Client: Which surface of the target does the binder cover?

Consultant: A largely helical, hydrophobic face of Dnd system-associated protein 4, from an Actinomycetes bacterium, with loops and charged residues around it. The structures and binding changes here are computed predictions, not measurements.

Client: The target sequence is: MKVDSKKTFLDFDKNSKDIYDLLGKKFAGIGKAPANVDLFVFAMAYGFHNGNKVDAIQKSGTGVRVEYIKPEHELLMSAIQFAETGSAESLLDQEQRFLIAERYAEGGIRLLKDAAEQPGDFLQDISGQMSILFKNLDFEN

The starting binder, a 93-residue minibinder, is: KKKKKIIKKAIRRLKNLLKAIQKVLDKLLKRRRRGDDDDIGSELIKFMSNFYFLVVGVVEFGKRRRDDDDDDERLIKLQKEVAEVLDKRIEKV

Predicted starting complex, target first:
Amino acid sequence: MKVDSKKTFLDFDKNSKDIYDLLGKKFAGIGKAPANVDLFVFAMAYGFHNGNKVDAIQKSGTGVRVEYIKPEHELLMSAIQFAETGSAESLLDQEQRFLIAERYAEGGIRLLKDAAEQPGDFLQDISGQMSILFKNLDFEN
Amino acid sequence: KKKKKIIKKAIRRLKNLLKAIQKVLDKLLKRRRRGDDDDIGSELIKFMSNFYFLVVGVVEFGKRRRDDDDDDERLIKLQKEVAEVLDKRIEKV
Repeated sequence: MKVDSKKTFLDFDKNSKDIYDLLGKKFAGIGKAPANVDLFVFAMAYGFHNGNKVDAIQKSGTGVRVEYIKPEHELLMSAIQFAETGSAESLLDQEQRFLIAERYAEGGIRLLKDAAEQPGDFLQDISGQMSILFKNLDFEN
Repeated sequence: KKKKKIIKKAIRRLKNLLKAIQKVLDKLLKRRRRGDDDDIGSELIKFMSNFYFLVVGVVEFGKRRRDDDDDDERLIKLQKEVAEVLDKRIEKV
């Protein structure tokens, strides 16, 4: 996949680096933590789905290099971009896609911090939220 | 109309994939508690992200009642690409 935007980096907010470390440990358990790109994509999806998007990112020099973004990641970013703008033409604007992704990822990572700090099993709680979401889709169709 | 039937079929397929992902997540969570594999965390987060992607597809197909085919055609293409990748990943679990 070729990056065509001037943006070469998906930035974490300066206050969120420790949250990425926390979530990496939660997913790893006793194993290996997921890559930061996978954590970013999940945070973006979570933020979008819960309607939490920040207005701006305070850059800190930490983040994900856009060269690590795989086609499957960019499909999700494109879906969110399309839902956000309502326009198929917007999908030609890769820089906008990454800026929207950053804002949703930051909103999502902050919500995930709150979820991870709750007592109990964080991953089981996320899975439970997904089950509820699925049931609500069935009732709305 | 033929378009309405195609969209309805796509939504049904997306819901079936969402259900399959829930079963995969249950399996992966059990394996993670056992410590069976170093990469369970990476598989979990990828399936969870794909779950949300498919949910976006269901919602967007539900909103698309237009006669204009441009947006529907692109969304159908996105759904098919993700479904093919997910079918292969689900079989590996």

How does it sit?

Consultant: Its second helix lies across that face, flanked by the first and third. Each step is compared with the baseline, the best design so far.

Client: After R32->A, Y52->L and V56->N, how well does the binder bind?

Consultant: Probably far less well. A32 loses arginine's hydrogen bonds to the backbone of target K26 and F27. L52 keeps most of tyrosine's contacts but misses target L133. N56 gives up target A79 and hydrogen-bonds to target H49. Lost anchoring and a smaller central side chain may both matter, but the three substitutions cannot be separated.

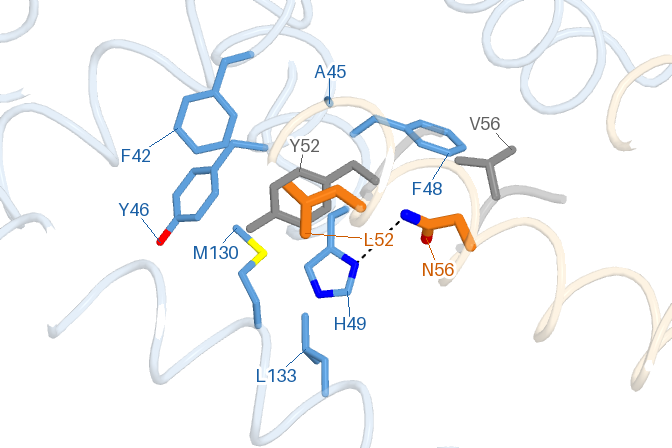
Y52->L and V56->N near target F42, Y46, F48 and H49, with old side chains gray, new ones orange and target residues blue. Here and below, any dashes link polar atoms that lie close in one sampled model; the discussion ignores those that don't recur across predictions.

Client: With F51->M, would the binder hold on more firmly?

Consultant: No, far less firmly, by prediction. Binder F51 rests against target M130, and with methionine the binder has no reliable modelled placement. Both residues are hydrophobic, so the rigid ring may supply a shape that a flexible chain cannot. That one contact hardly explains so large a loss, though.

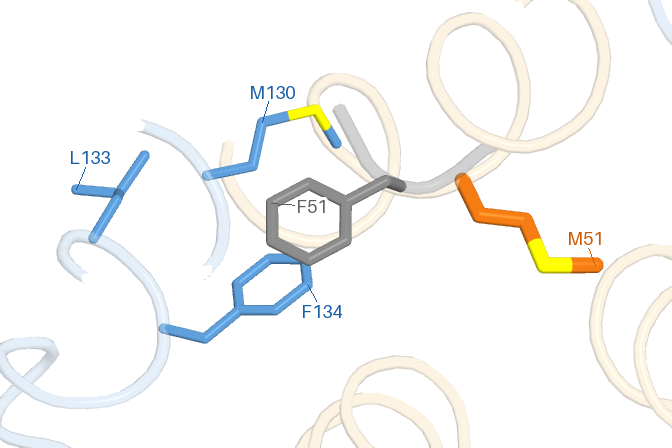
F51->M beside target M130, L133 and F134.

Client: If L18->R, D39->P and E81->Q are made, does binding suffer?

Consultant: Yes, predicted binding suffers badly, and the complex becomes too uncertain to read. In the baseline, L18 lies against target F134, while D39 and E81 only graze target K32 and L75. A charge at a hydrophobic contact is a plausible cause, but proline could also distort the binder's loop.

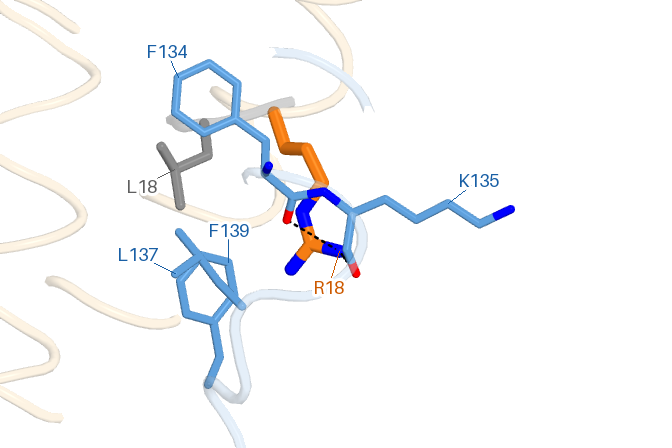
L18->R near target F134, K135, L137 and F139.

Client: What is the expected affinity change for K15->R, V55->Y and V56->I?

Consultant: None to speak of. Position 15, in the first helix, moves from target N141 to F134 and F139. In the second helix, Y55 keeps target L133 and L137 but loses H49, and I56 keeps target F48 but loses A79. Larger side chains seem to fit without a net gain, so the starting design remains the baseline.

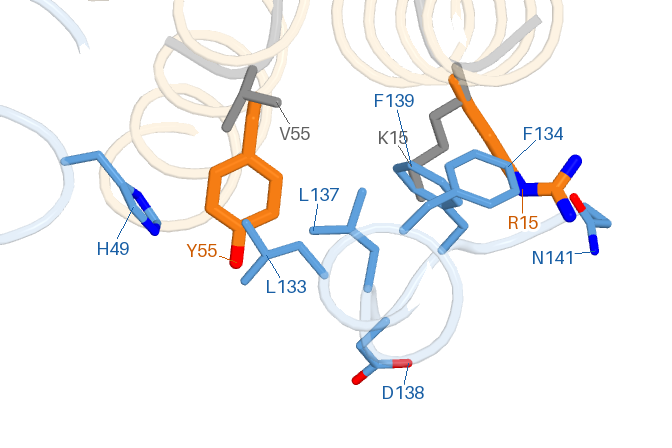
K15->R and V55->Y near target L133, F134, L137 and F139.

Client: Might the I11->L, K15->Q and S42->T variant bind more poorly?

Consultant: No, it should bind better, and it becomes the baseline. L11 reaches target N141, where isoleucine has no steady contact. Q15 leaves N141 for target F134 and F139, and binder L18 and V58 also meet F139. T42, like serine, only brushes the loop around target P34. Fuller burial of F139 may help, although R15 reaches it too without a gain, and no single substitution can take the credit.

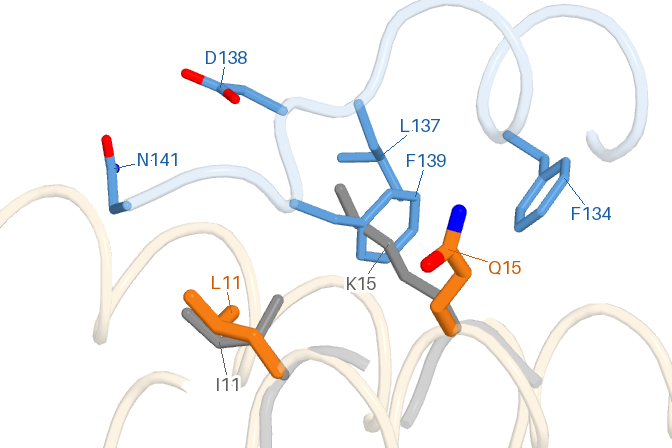
K15->Q and I11->L near target F134, F139 and N141.

Client: How does binding look after L18->N, R32->N and D70->A?

Consultant: Probably weaker. N18 keeps target F134 but loses F139, and binder L11, Q15 and K19 shed contacts too. N32 still hydrogen-bonds to the backbone of target F27, but no longer reaches K26 or L123. A70 loses a faint contact with target A88. Small polar side chains may hold the first helix less well at its two ends.

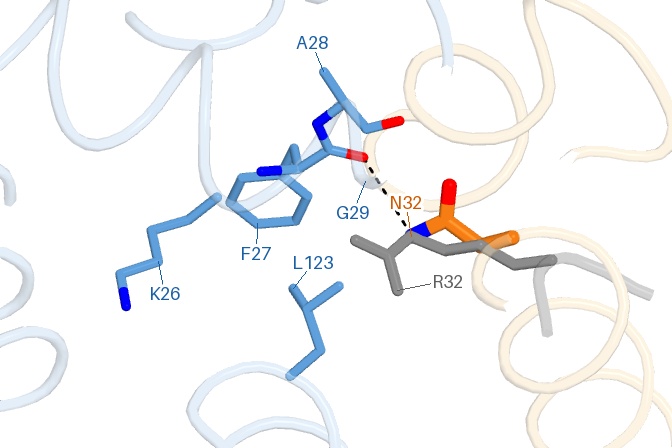
R32->N beside target K26, F27 and L123.

Client: Would Y52->Q give a firmer hold?

Consultant: No, the predicted hold is far weaker, with no dependable arrangement of the two chains. Binder Y52 sits centrally among target F42, A45, Y46, H49, M130 and L133. This mostly hydrophobic pocket suits a broad ring, and glutamine presumably underfills it while burying a polar amide.

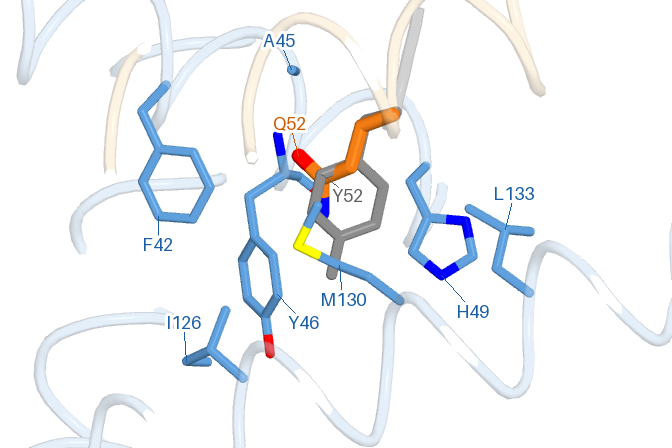
Y52->Q among target F42, A45, Y46, H49, M130 and L133.

Client: If its neighbor changes instead, F53->Q, does binding suffer?

Consultant: No, it is predicted to hold steady. Binder F53 touches target L76 and A79. Glutamine keeps L76, and binder L78 picks up A79, which may compensate. The same amide thus fares very differently one position along. The baseline keeps F53.

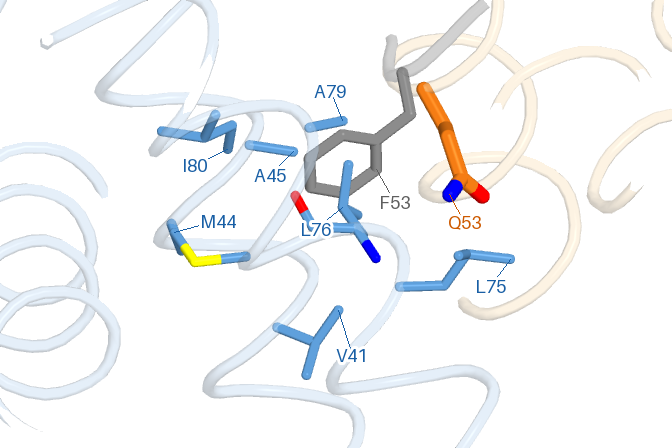
F53->Q near target L76, A79 and I80.

Client: What affinity change is expected from Y52->R, F53->L and E81->D?

Consultant: A large decrease, leaving no trustworthy position for the binder. The baseline has Y52 in the central pocket, F53 against target L76 and A79, and E81 against target L75. Since position 53 tolerates glutamine and position 52 does not, a charge in the pocket is the likeliest cause, though it is not tested alone.

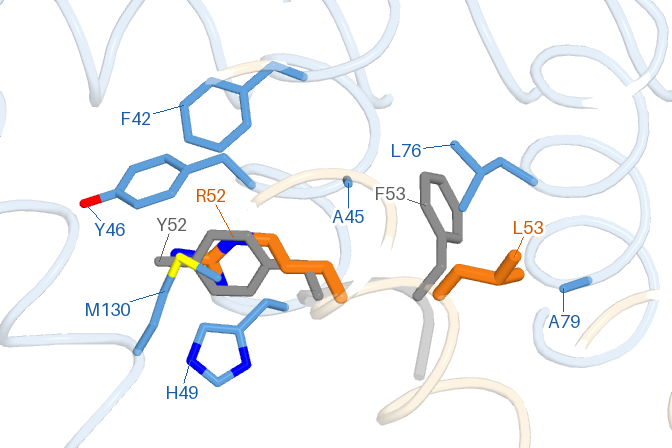
Y52->R and F53->L near target F42, Y46, H49 and L76.

Client: Might L86->V be expected to weaken binding?

Consultant: No, binding should improve, and this becomes the baseline. Neither leucine nor valine at this third-helix position makes steady contact with the target. Elsewhere, binder D38, F53 and L78 gain contacts with target K32, V41 and A79, respectively. The smaller side chain may let the helices settle differently, but the contacts offer no direct explanation.

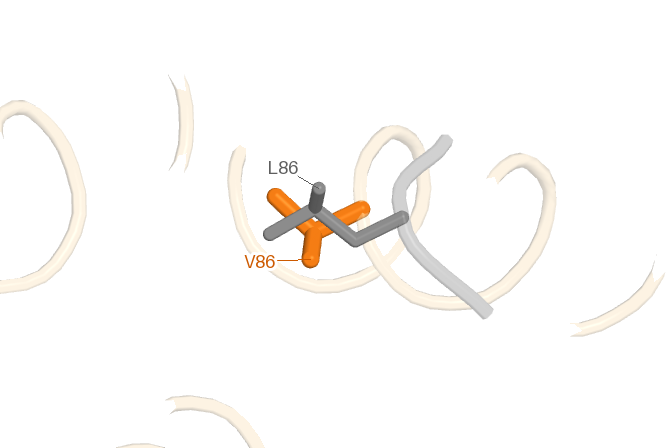
L86->V, with no target residue near enough to be drawn.

Client: How well does it bind with L44->I, Y52->F and E81->K?

Consultant: Probably about as well as before, so the baseline stands. I44 still meets target F27, and K81 still meets target L75 despite the reversed charge. F52 keeps the pocket contacts except target A45. This suggests that the ring matters more than tyrosine's hydroxyl.

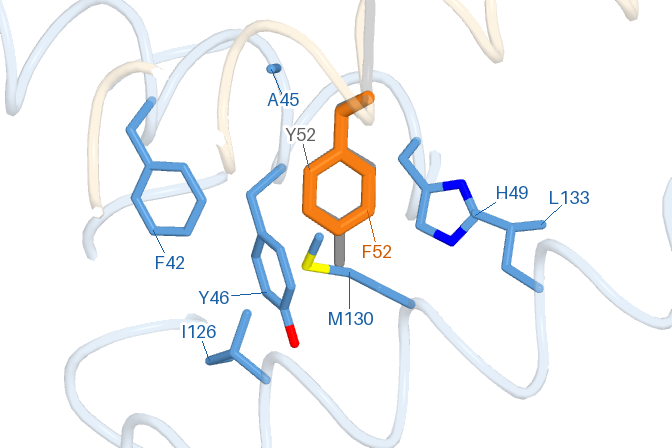
Y52->F among target F42, Y46, H49, M130 and L133.

Client: Would I45->A, V56->I and R74->V tighten the grip?

Consultant: No, the modelled grip is about the same. A45 retains target F27 and P34 but loses D38, L39 and F42. I56 adds target I80 to its contact with F48, and V74 keeps target A88 while trading L91 for F82. Those new hydrophobic contacts may offset the loss. None of these substitutions is kept.

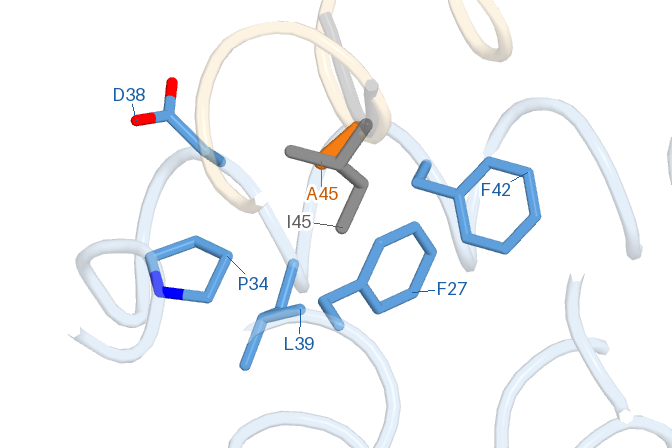
I45->A near target F27, P34, D38, L39 and F42.

Client: If S49->T is made, is binding harmed?

Consultant: No, it should stay level. Binder S49 hydrogen-bonds to the backbone of target F42. Threonine, with its extra methyl, instead nestles against target V41 and F42. The exchange appears roughly even, and serine stays in the baseline.

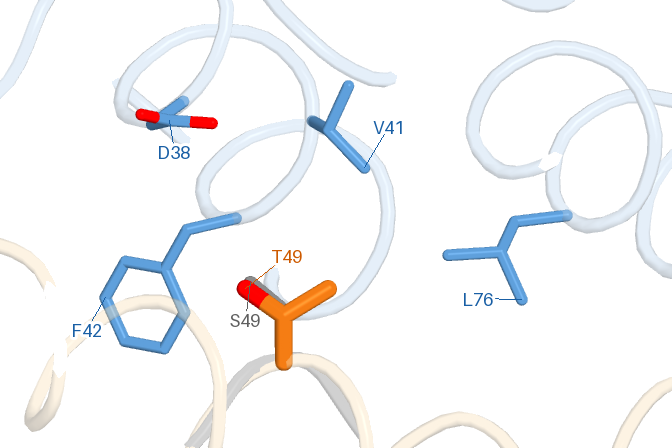
S49->T beside target V41 and F42.

Client: What is the expected affinity change for I45->A alone?

Consultant: A decrease. Isoleucine spans target F27, P34, D38, L39 and F42, whereas alanine here reaches only F27, probably leaving a hydrophobic hollow unfilled. That supports the idea that V56->I, R74->V or both mask this cost in the earlier combination.

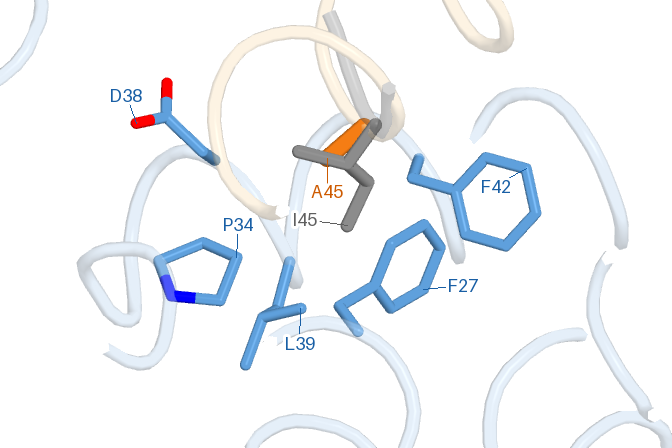
I45->A facing target F27, P34, L39 and F42.

Client: Might R32->H, Y52->F and E81->K together bind more poorly?

Consultant: No, predicted binding is similar, and the baseline is unchanged. H32 loses the hydrogen bond to target K26, but keeps the one to F27's backbone and still touches L123, which alanine and asparagine both miss. F52 retains all of tyrosine's partners, and K81 stays against target L75. Again, the hydroxyl at position 52 looks dispensable.

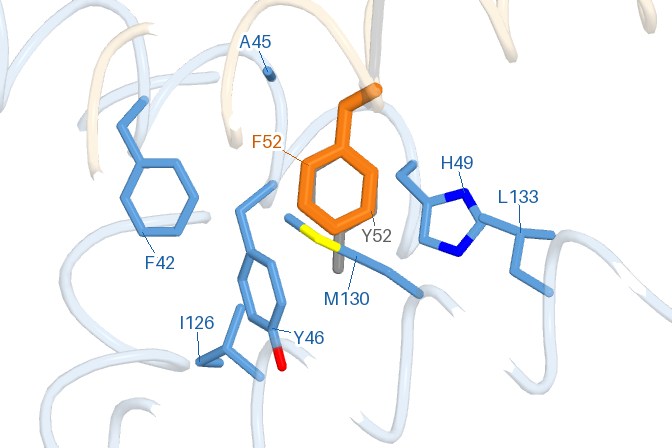
Y52->F surrounded by target F42, A45, Y46, H49, M130 and L133.

Client: After F61->E, how well does the binder bind?

Consultant: Probably less well. Binder F61 only skims target N141, and glutamate has no steady partner. Farther away, binder F53 loses target V41, L78 loses target F82, and D71 loses its hydrogen bond to target A88. The ring may support the binder's own packing, since its direct contact explains little.

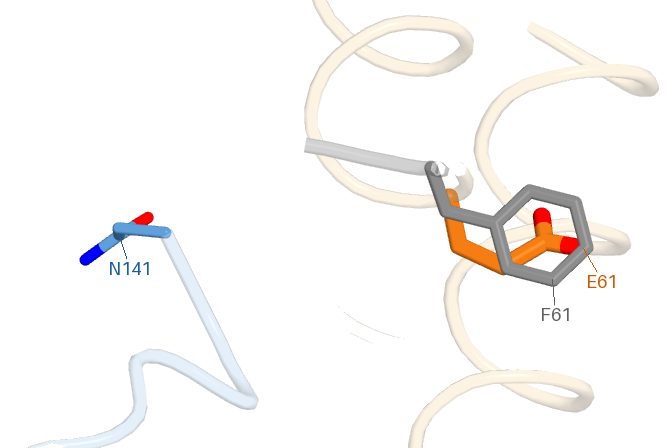
F61->E near target N141.

Client: Which design comes out best overall?

Consultant: The one carrying I11->L, K15->Q, S42->T and L86->V. It is predicted to bind far better than the start, with a confidently modelled interface.

Its sequence is: KKKKKIIKKALRRLQNLLKAIQKVLDKLLKRRRRGDDDDIGTELIKFMSNFYFLVVGVVEFGKRRRDDDDDDERLIKLQKEVAEVVDKRIEKV

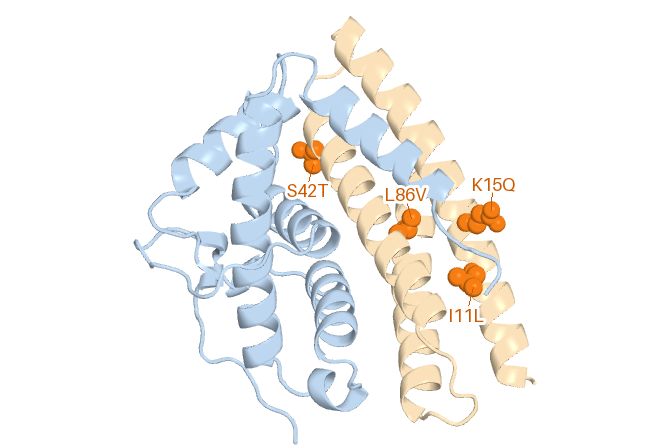
The whole final complex, with the target pale blue, the binder pale orange and the side chains that differ from the start as orange spheres.

Client: So what does this target want from a binder?

Consultant: The predictions favor a hydrophobic second helix, with tyrosine or phenylalanine at 52 in the pocket around target F42, Y46 and M130, phenylalanine at 51 against target M130, and a bulky aliphatic residue such as isoleucine at 45 between target F27 and F42.

On the first helix, they favor L11, Q15 and L18 together around target F134 and F139, and arginine or histidine at 32 to reach target F27's backbone and L123, though that evidence comes from combined substitutions. V86 and F61 are favored despite little or no direct contact. Positions 49, 53 and 81 look more forgiving.

They argue against polar or charged residues at 52, methionine at 51, alanine alone at 45 and glutamate at 61, and, less certainly, against polar residues at 18 or short side chains at 32.